Mutating a nanobody against a HEAT repeat protein

The target is a HEAT repeat domain-containing protein, possibly just one domain of it. Its sequence is: MNTDKRDELFDRLQHWFGDSEAANWNEYTTEQVAKGVLGAFTPTQWQRLGETLLSRPEYWQQRCAVSLGELRTPPAIALLKRLLADSPYLDVRIMAIYELDWAEAAIEQRYAPCIQEVMDNLCAEDIEPELHSLLNKAESARL

The site is mostly helical, with a few loop residues. It mixes nonpolar and aromatic side chains, such as V66, M95, Y98 and W102, with acidic ones, such as E27, E99 and E130.

The binder is a 113-residue nanobody, which starts as: DVQLQASGGGSVQAGGSLRLSCVASQNVSSFVLMGWYRQVPGSQRERVALIKHGGTRYAGSVEGRFTISRDNAKNSIYLQMNNLKPEDSAVYYCRARTFRNYWGQGTQVTVSS

Modelled complex:
Amino acid sequence: MNTDKRDELFDRLQHWFGDSEAANWNEYTTEQVAKGVLGAFTPTQWQRLGETLLSRPEYWQQRCAVSLGELRTPPAIALLKRLLADSPYLDVRIMAIYELDWAEAAIEQRYAPCIQEVMDNLCAEDIEPELHSLLNKAESARL
Amino acid sequence: DVQLQASGGGSVQAGGSLRLSCVASQNVSSFVLMGWYRQVPGSQRERVALIKHGGTRYAGSVEGRFTISRDNAKNSIYLQMNNLKPEDSAVYYCRARTFRNYWGQGTQVTVSS
């Protein structure tokens, strides 16, 4: 009946990501969230994050993306791929490519079109090596 | 806005060394990633060395010869380039990433045989 759930670890994630762009975010914050919060997520908490991530503001998705890339676990990689494919923000989709490339993540061939779409929204001189690298990896993947 | 100033380029004979510096206008710990890229006219820019809190990465062609480092107190990153080869000749750019990319002005490295 009541949909009000208390999830202290998920609330800590939301506290770290904040409620505005003005928060001070840095590499130490990224590490603390990745290792101290996301690293302790249960499958239920990962599911909750996945259900709400794409509706979050751009700054929230960006902070989440870099934290997922720092963590590099299978559920973190899966959400990075969701951000790449489905985020409404081009800058978030680009960031997901950078984090997937840094993680040396395996990437399925089906992601090649969405990586190409991101690249098509950039001037050729602005396309970074990381975008080419992940696209080539997806295009070469067997599945 | 973030400004990056690269320096330390020059001419050197093969086998020599150079050290590139890049000074940021803000605390380098606020960047998600920093690094060095290089470009030869007519070619795509290529990754050389990257650094973030969790580690470093090098292009295969420079691994063992180049070392990236960071000095938070000076808001700087460095590229120590040893055993330079003519194929290392390029314009070297430093890069910093927050949620946006920032590029420094290039610094020319020329290695003569």
């Amino acid at each position: 009946m009541n949909t009000d759930k208390r999830d202290e670890l998920f609330d800590r994630l939301q506290h770290w990501f904040g409620d505005s762009e003005a928060a001070n975010w840095n590499e130490y914050t990224t590490e603390q969230v990745a290792k101290g919060v996301l690293g302790a997520f249960t499958p239920t908490q990962w599911q909750r994050l996945g259900e709400t991530l794409l509706s979050r503001p751009e700054y929230w998705q960006q902070r989440c993306a870099v934290s997922l890339g720092e963590l590099r676990t299978p559920p973190a990689i899966a959400l990075l791929k969701r951000l790449l494919a489905d985020s409404p923000y081009l800058d978030v989709r680009i960031m997901a490519i950078y984090e997937l490339d840094w993680a040396e993540a395996a990437i399925e061939q089906r992601y090649a079109p969405c990586i190409q779409e991101v690249m098509d929204n950039l001037c050729a001189e602005d396309i970074e090596p990381e975008l080419h690298s992940l696209l080539n990896k997806a295009e070469s993947a067997r599945l | 806005d973030v400004q990056l100033q690269a320096s330390g380029g020059g001419s050197v004979q093969a086998g020599g060394s150079l050290r590139l510096s890049c000074v940021a206008s803000q605390n380098v710990s606020s960047f998600v990633l920093m690094g060095w890229y290089r470009q030869v006219p007519g070619s795509q820019r290529e990754r050389v060395a990257l650094i973030k809190h969790g580690g470093t990465r090098y292009a295969g062609s420079v691994e063992g010869r180049f070392t990236i480092s960071r000095d938070n107190a000076k808001n700087s990153i460095y590229l120590q380039m040893n055993n330079l080869k003519p194929e290392d000749s390029a314009v070297y750019y430093c890069r910093a990433r927050t949620f946006r990319n920032y590029w420094g002005q290039g610094t020319q490295v020329t290695v003569s045989s």

Residues are numbered sequentially along each chain, not by an antibody scheme. All structures and changes in binding here are predictions, with nothing measured. Each trial mutates the current lead, initially the starting design, and is compared with it.

1. What does R97M do in the binder's CDR3? Computed binding goes down sharply. The arginine lies against the target's Y98 and forms a salt bridge with its E99. Methionine is similarly long but uncharged, and the mutant has no reliable pose, so which lost interaction matters is unclear.

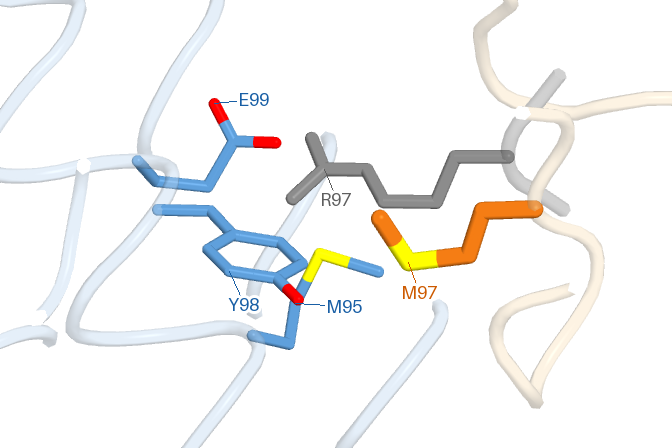
R97M near target M95, Y98 and E99, with the old side chain gray, the new one orange and target residues blue. Each close-up shows one of several predicted models, with close polar atoms joined by dashes; the description keeps to bonds found in a majority of the models.

2. How does F99L, also in CDR3, fare? Computed binding goes down. Phenylalanine spans the target's W25, Q62, R63, V66 and M95, whereas leucine keeps only Q62 and R63, adding a backbone hydrogen bond to Q62. The binder's V32 also loses target V66. A smaller side chain probably covers too little of this patch.

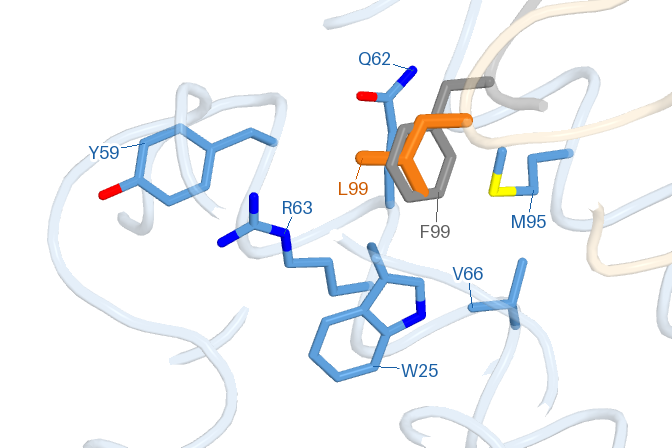
F99L with target W25, Q62, R63, V66 and M95.

3. What comes of L50Y in CDR2? There is a steep drop in computed binding. Leucine rests on the target's W102, and with tyrosine no dependable pose emerges. The larger, rigid ring may not fit there.

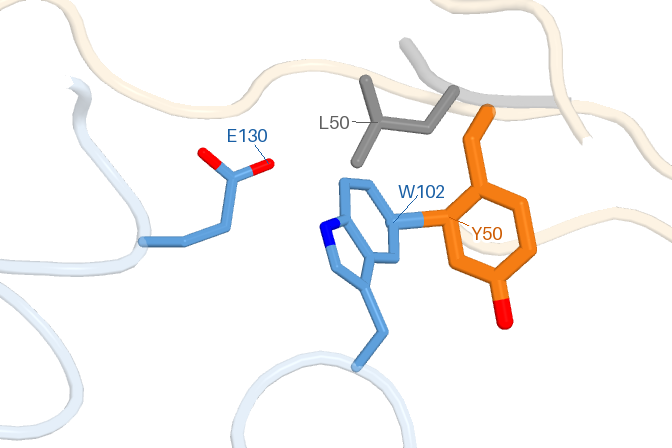
L50Y beside target W102 and E130.

4. And R57F, further along CDR2? Computed binding falls a long way. Although close to the target's positive R72, the arginine touches W102 and E104, hydrogen-bonding to the backbone of the first and forming a salt bridge with the second. Phenylalanine keeps only the W102 packing, and binder R97 loses its bridge to target E99. The polar interactions at 57 seem to outweigh any repulsion.

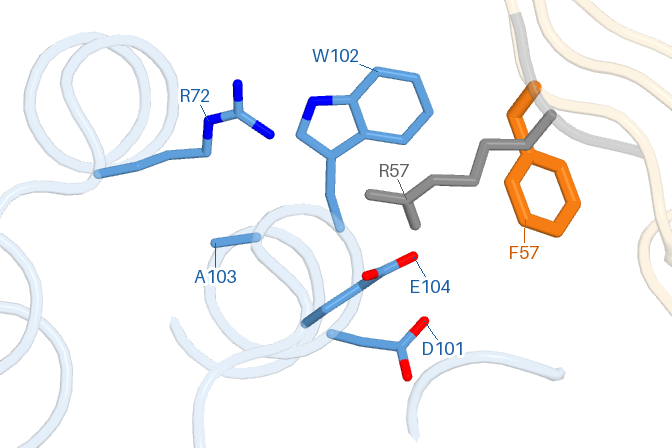
R57F among target R72, W102 and E104.

5. What happens with L33F in CDR1? Computed binding goes up, and this becomes the current lead. Leucine touches the target's W102, while phenylalanine meets Y98 instead, a plausible pairing of aromatic rings. Binder V32 gains target M95, and binder R47 gains a salt bridge to target E130. The improvement comes even though binder R97 loses its bridge to target E99 and binder F99 leaves target W25.

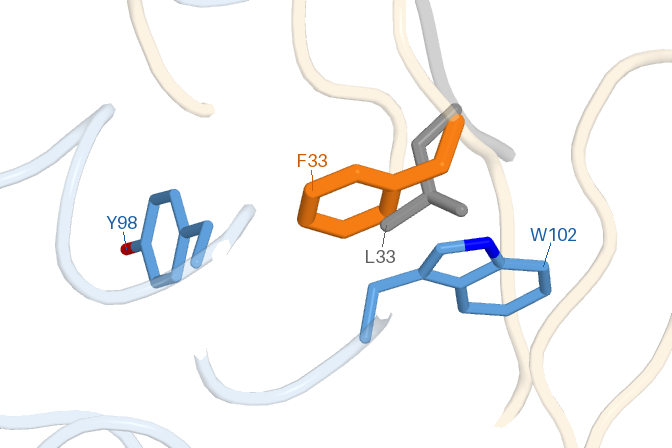
L33F with target Y98 and W102.

6. What if K52L and G55A in CDR2 are combined with F99W in CDR3? Computed binding goes down heavily, and the nanobody takes a different pose. Lysine's salt bridge to target E99 and packing on W102 give way to leucine contacts with M95 and E99. Glycine only grazes target W102, whereas alanine meets T30. The tryptophan finds no stable partner. With three mutations together, none can be singled out.

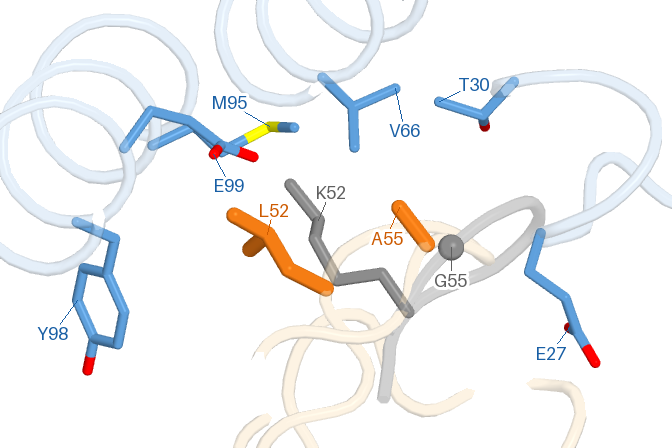
K52L and G55A near target T30, M95 and E99, with the old binder overlaid on the new pose.

7. What does K52I do alone? Again computed binding drops far, with a different pose. Isoleucine sits against the target's M95, Y98 and E99, without lysine's salt bridge or W102 contact. Both nonpolar replacements accompany a new pose, suggesting that lysine's reach or charge helps position the nanobody.

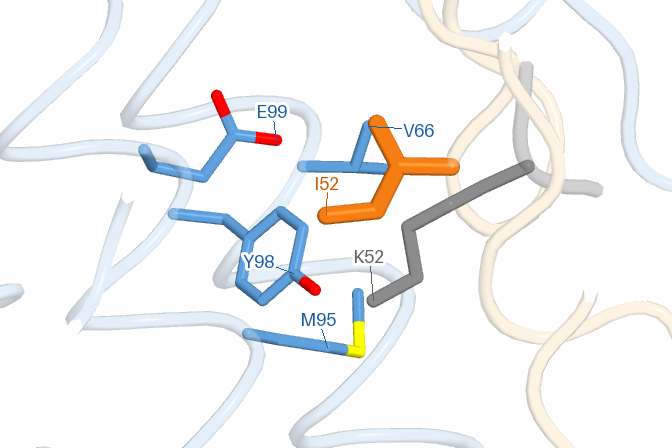
K52I near target M95, Y98 and E99, with the old binder overlaid on the new pose.

8. And F99W alone? Computed binding holds about level, so the lead stays. Tryptophan keeps phenylalanine's contacts with target Q62, R63 and M95, adds W25 and V66, and makes a backbone hydrogen bond to Q62. The patch apparently accepts a larger ring without rewarding it, which points toward the CDR2 mutations as the trouble in trial 6.

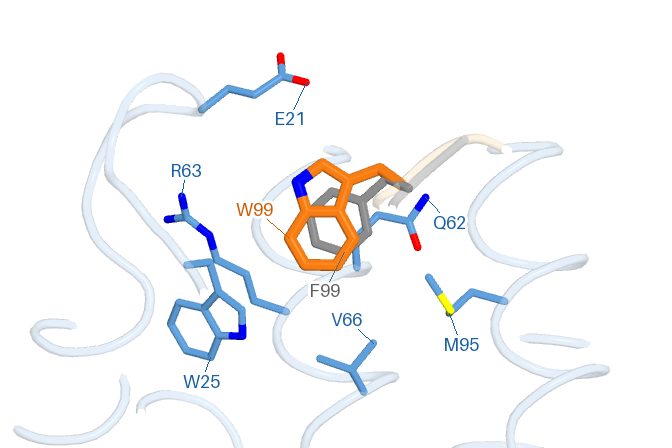
F99W against target W25, Q62, R63, V66 and M95.

9. How do H53R and Y58D in CDR2 work out alongside R97Y in CDR3? Computed binding goes up strongly, and all three enter the current lead. The pose shifts. Histidine's contacts with target E27 and E31 are replaced by arginine's salt bridges to E70 and E99 and a hydrogen bond to the V66 backbone, a natural match for an acidic surface. Position 58, previously without a steady partner, puts a negative charge near target E130, hardly an obvious benefit. Tyrosine at 97 keeps arginine's contact with target M95 but not Y98. Binder V32 and F33 both gain target W102, while binder Y37 moves from target P129 and E130 to E128. The credit belongs to the set.

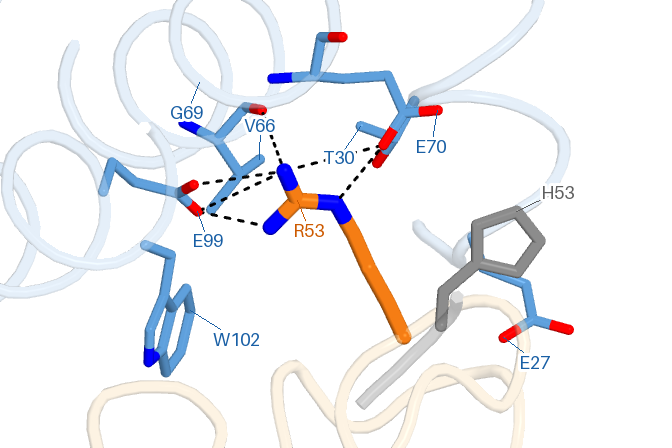
H53R with target V66, E70 and E99, the old binder overlaid on the new pose.

10. What follows from V32P, R53Y and F99Y, one in each CDR? A large fall in computed binding, with a shifted pose. Proline keeps the target's V66 and M95 but loses W102. Tyrosine at 53 gives up both salt bridges and turns toward target N26, E27 and T30. At 99, contacts with target Q62, V66, D91 and M95 shrink to Q62 alone. Any of these losses could contribute.

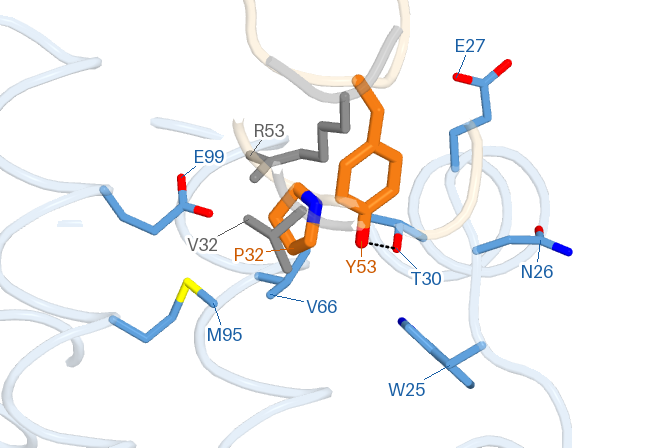
R53Y and V32P near target N26, E27, T30, V66 and M95.

11. What about G55K in CDR2 with Y97F and F99P in CDR3? Computed binding goes down a great deal. Position 55 only brushes the target, at E27 before and W102 after. Phenylalanine at 97 adds target Y98 to M95, but proline at 99 loses V66 and D91. The pose shifts, and binder V32 and F33 leave target W102. Losing the ring at 99 is a plausible cause, though it is not isolated.

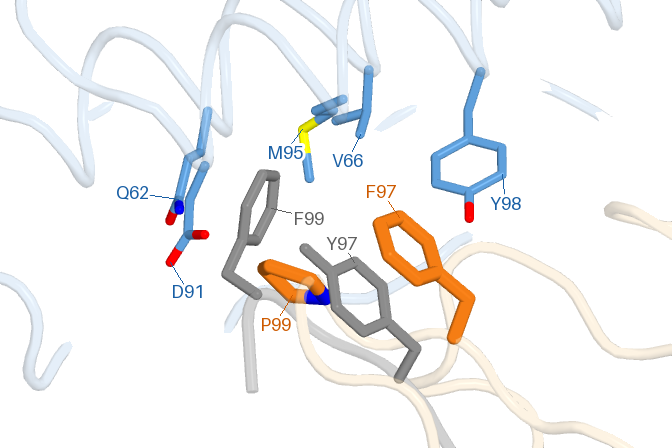
F99P and Y97F with target Q62, V66, D91, M95 and Y98.

12. How does L50R compare with the lead? Its computed binding is far lower. Arginine keeps leucine's contact with the target's W102 and adds a salt bridge to E99, but approaches the positive R72. As the pose shifts, binder S29 loses target E27 and Y28. The new bridge apparently cannot offset the poorer fit.

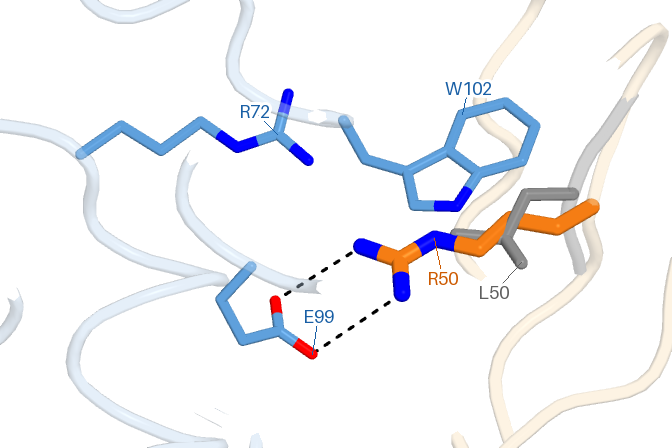
L50R among target R72, E99 and W102, with the old binder overlaid on the new pose.

13. What is the effect of N101R in CDR3? Computed binding declines steeply. Asparagine hardly reaches the target's D126, while arginine hydrogen-bonds to its backbone and pairs with E128. However, the pose shifts, and binder V32 loses target M95 and W102. The new polar contacts may come at the expense of central packing.

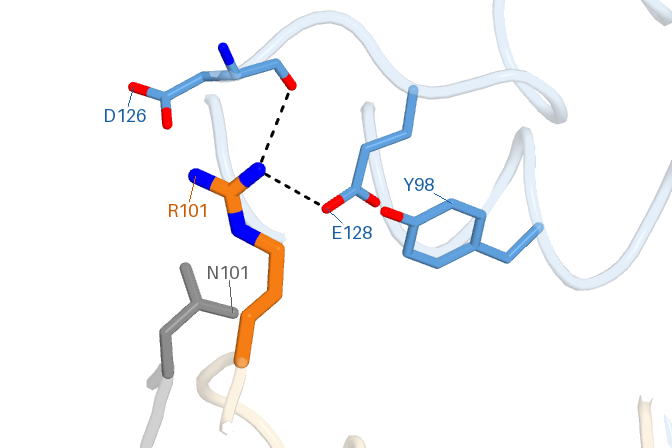
N101R beside target D126 and E128.

14. Where does G54R in CDR2 leave things? Computed binding is essentially unchanged, and the lead keeps glycine. Arginine preserves the backbone hydrogen bond to the target's E27 and lies against E27 and E31 without forming a salt bridge. There seems to be room for a side chain, but little to gain from this one.

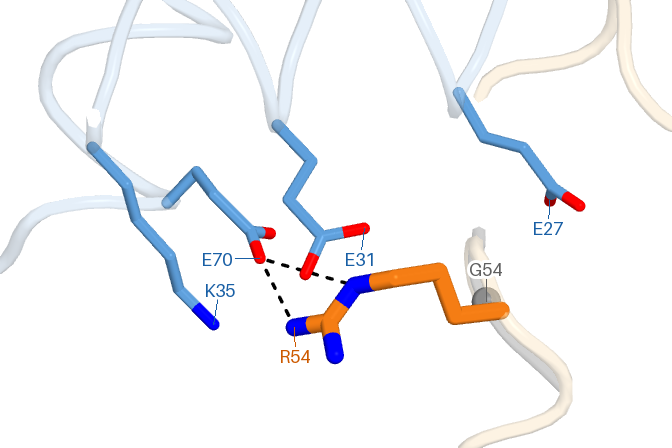
G54R near target E27 and E31.

15. What does R53S do? Computed binding goes down. Serine merely touches the target's E27, giving up the bridges to E70 and E99 and the bond to the V66 backbone. The pose shifts, and binder V32 and F33 lose target W102. This single mutation supports a real role for the arginine, probably as an anchor for the pose.

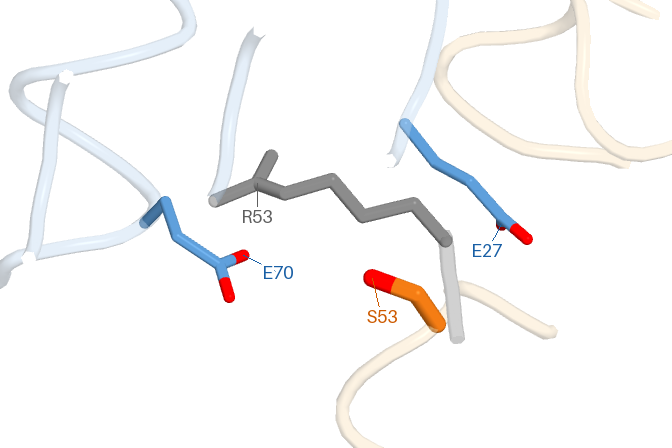
R53S with target E27 and E70, the old binder overlaid on the new pose.

16. How does L50M turn out? Computed binding takes a large step down. Methionine touches the target's W102 just as leucine does, so that contact does not explain the result. The pose shifts, however, costing binder S29 its backbone bond to target E27 and binder V32 its hold on target M95 and W102. With tyrosine and arginine also faring badly, leucine's compact, branched shape appears to matter.

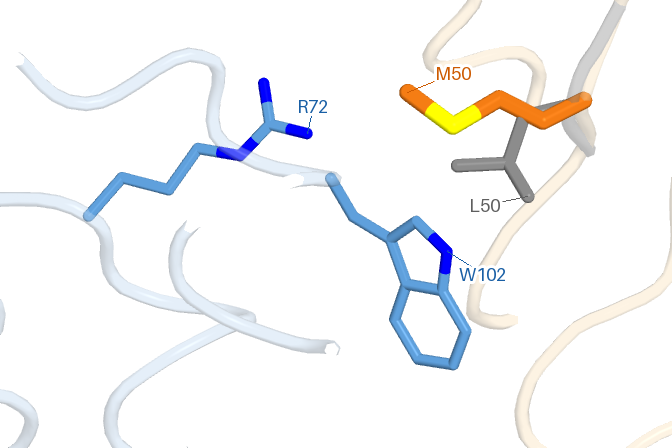
L50M beside target R72 and W102, with the old binder overlaid on the new pose.

17. What does V32P in CDR1 do by itself? Computed binding goes down sharply. Valine contacts the target's V66, M95 and W102, while proline keeps only M95. The pose shifts, and binder R53 loses its bond to the target's V66 backbone. Proline's constrained backbone may distort the loop, and this mutation could be enough to explain trial 10.

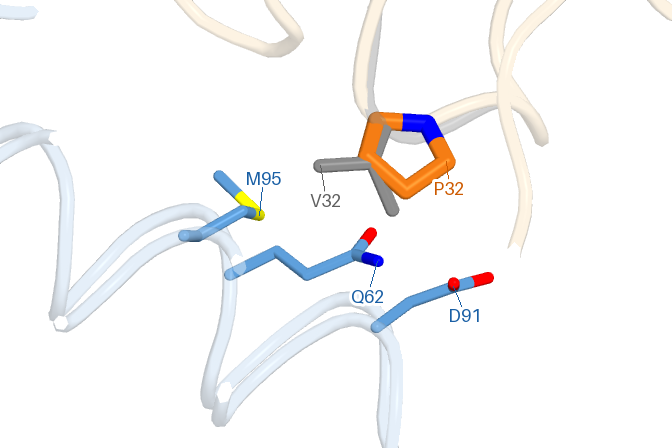
V32P near target Q62, D91 and M95, with the old binder overlaid on the new pose.

The best design overall is the lead from trial 9, carrying L33F, H53R, Y58D and R97Y. Its computed binding is far above that of the start, and its interface is predicted with confidence. Its sequence is: DVQLQASGGGSVQAGGSLRLSCVASQNVSSFVFMGWYRQVPGSQRERVALIKRGGTRDAGSVEGRFTISRDNAKNSIYLQMNNLKPEDSAVYYCRAYTFRNYWGQGTQVTVSS

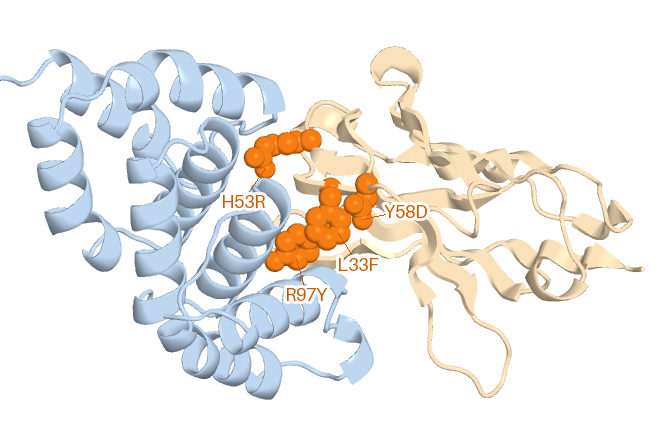
The final complex, with the target pale blue, the binder pale orange and side chains that differ from the start as orange spheres.

What, then, does this target want? The predictions favor close nonpolar packing on its V66, M95, Y98 and W102. On the binder, that means valine at 32, phenylalanine at 33, leucine at 50 and a large aromatic at 99, where phenylalanine and tryptophan do about equally well. Binder Y97 also lies on target M95, though neither it nor D58 is shown to help alone.

Around that core, the predictions favor lysine at binder position 52, against target W102, and arginine at 53, paired with target E70 and E99. Arginine at 57 beats phenylalanine in the starting design. The flanks are never mutated directly but supply further contacts: binder S29, R70 and N72 hold target E27 and Y28, while binder Y37, R47 and R95 meet target E128.

The predictions argue against proline at binder position 32, any of the tested replacements at 50, nonpolar branched residues at 52, smaller side chains at 53 or 99, and methionine at 97. Nor do they favor adding positive charge just because the target is acidic: arginine at 50 or 101 makes a new salt bridge, yet shifts the pose and lowers computed binding.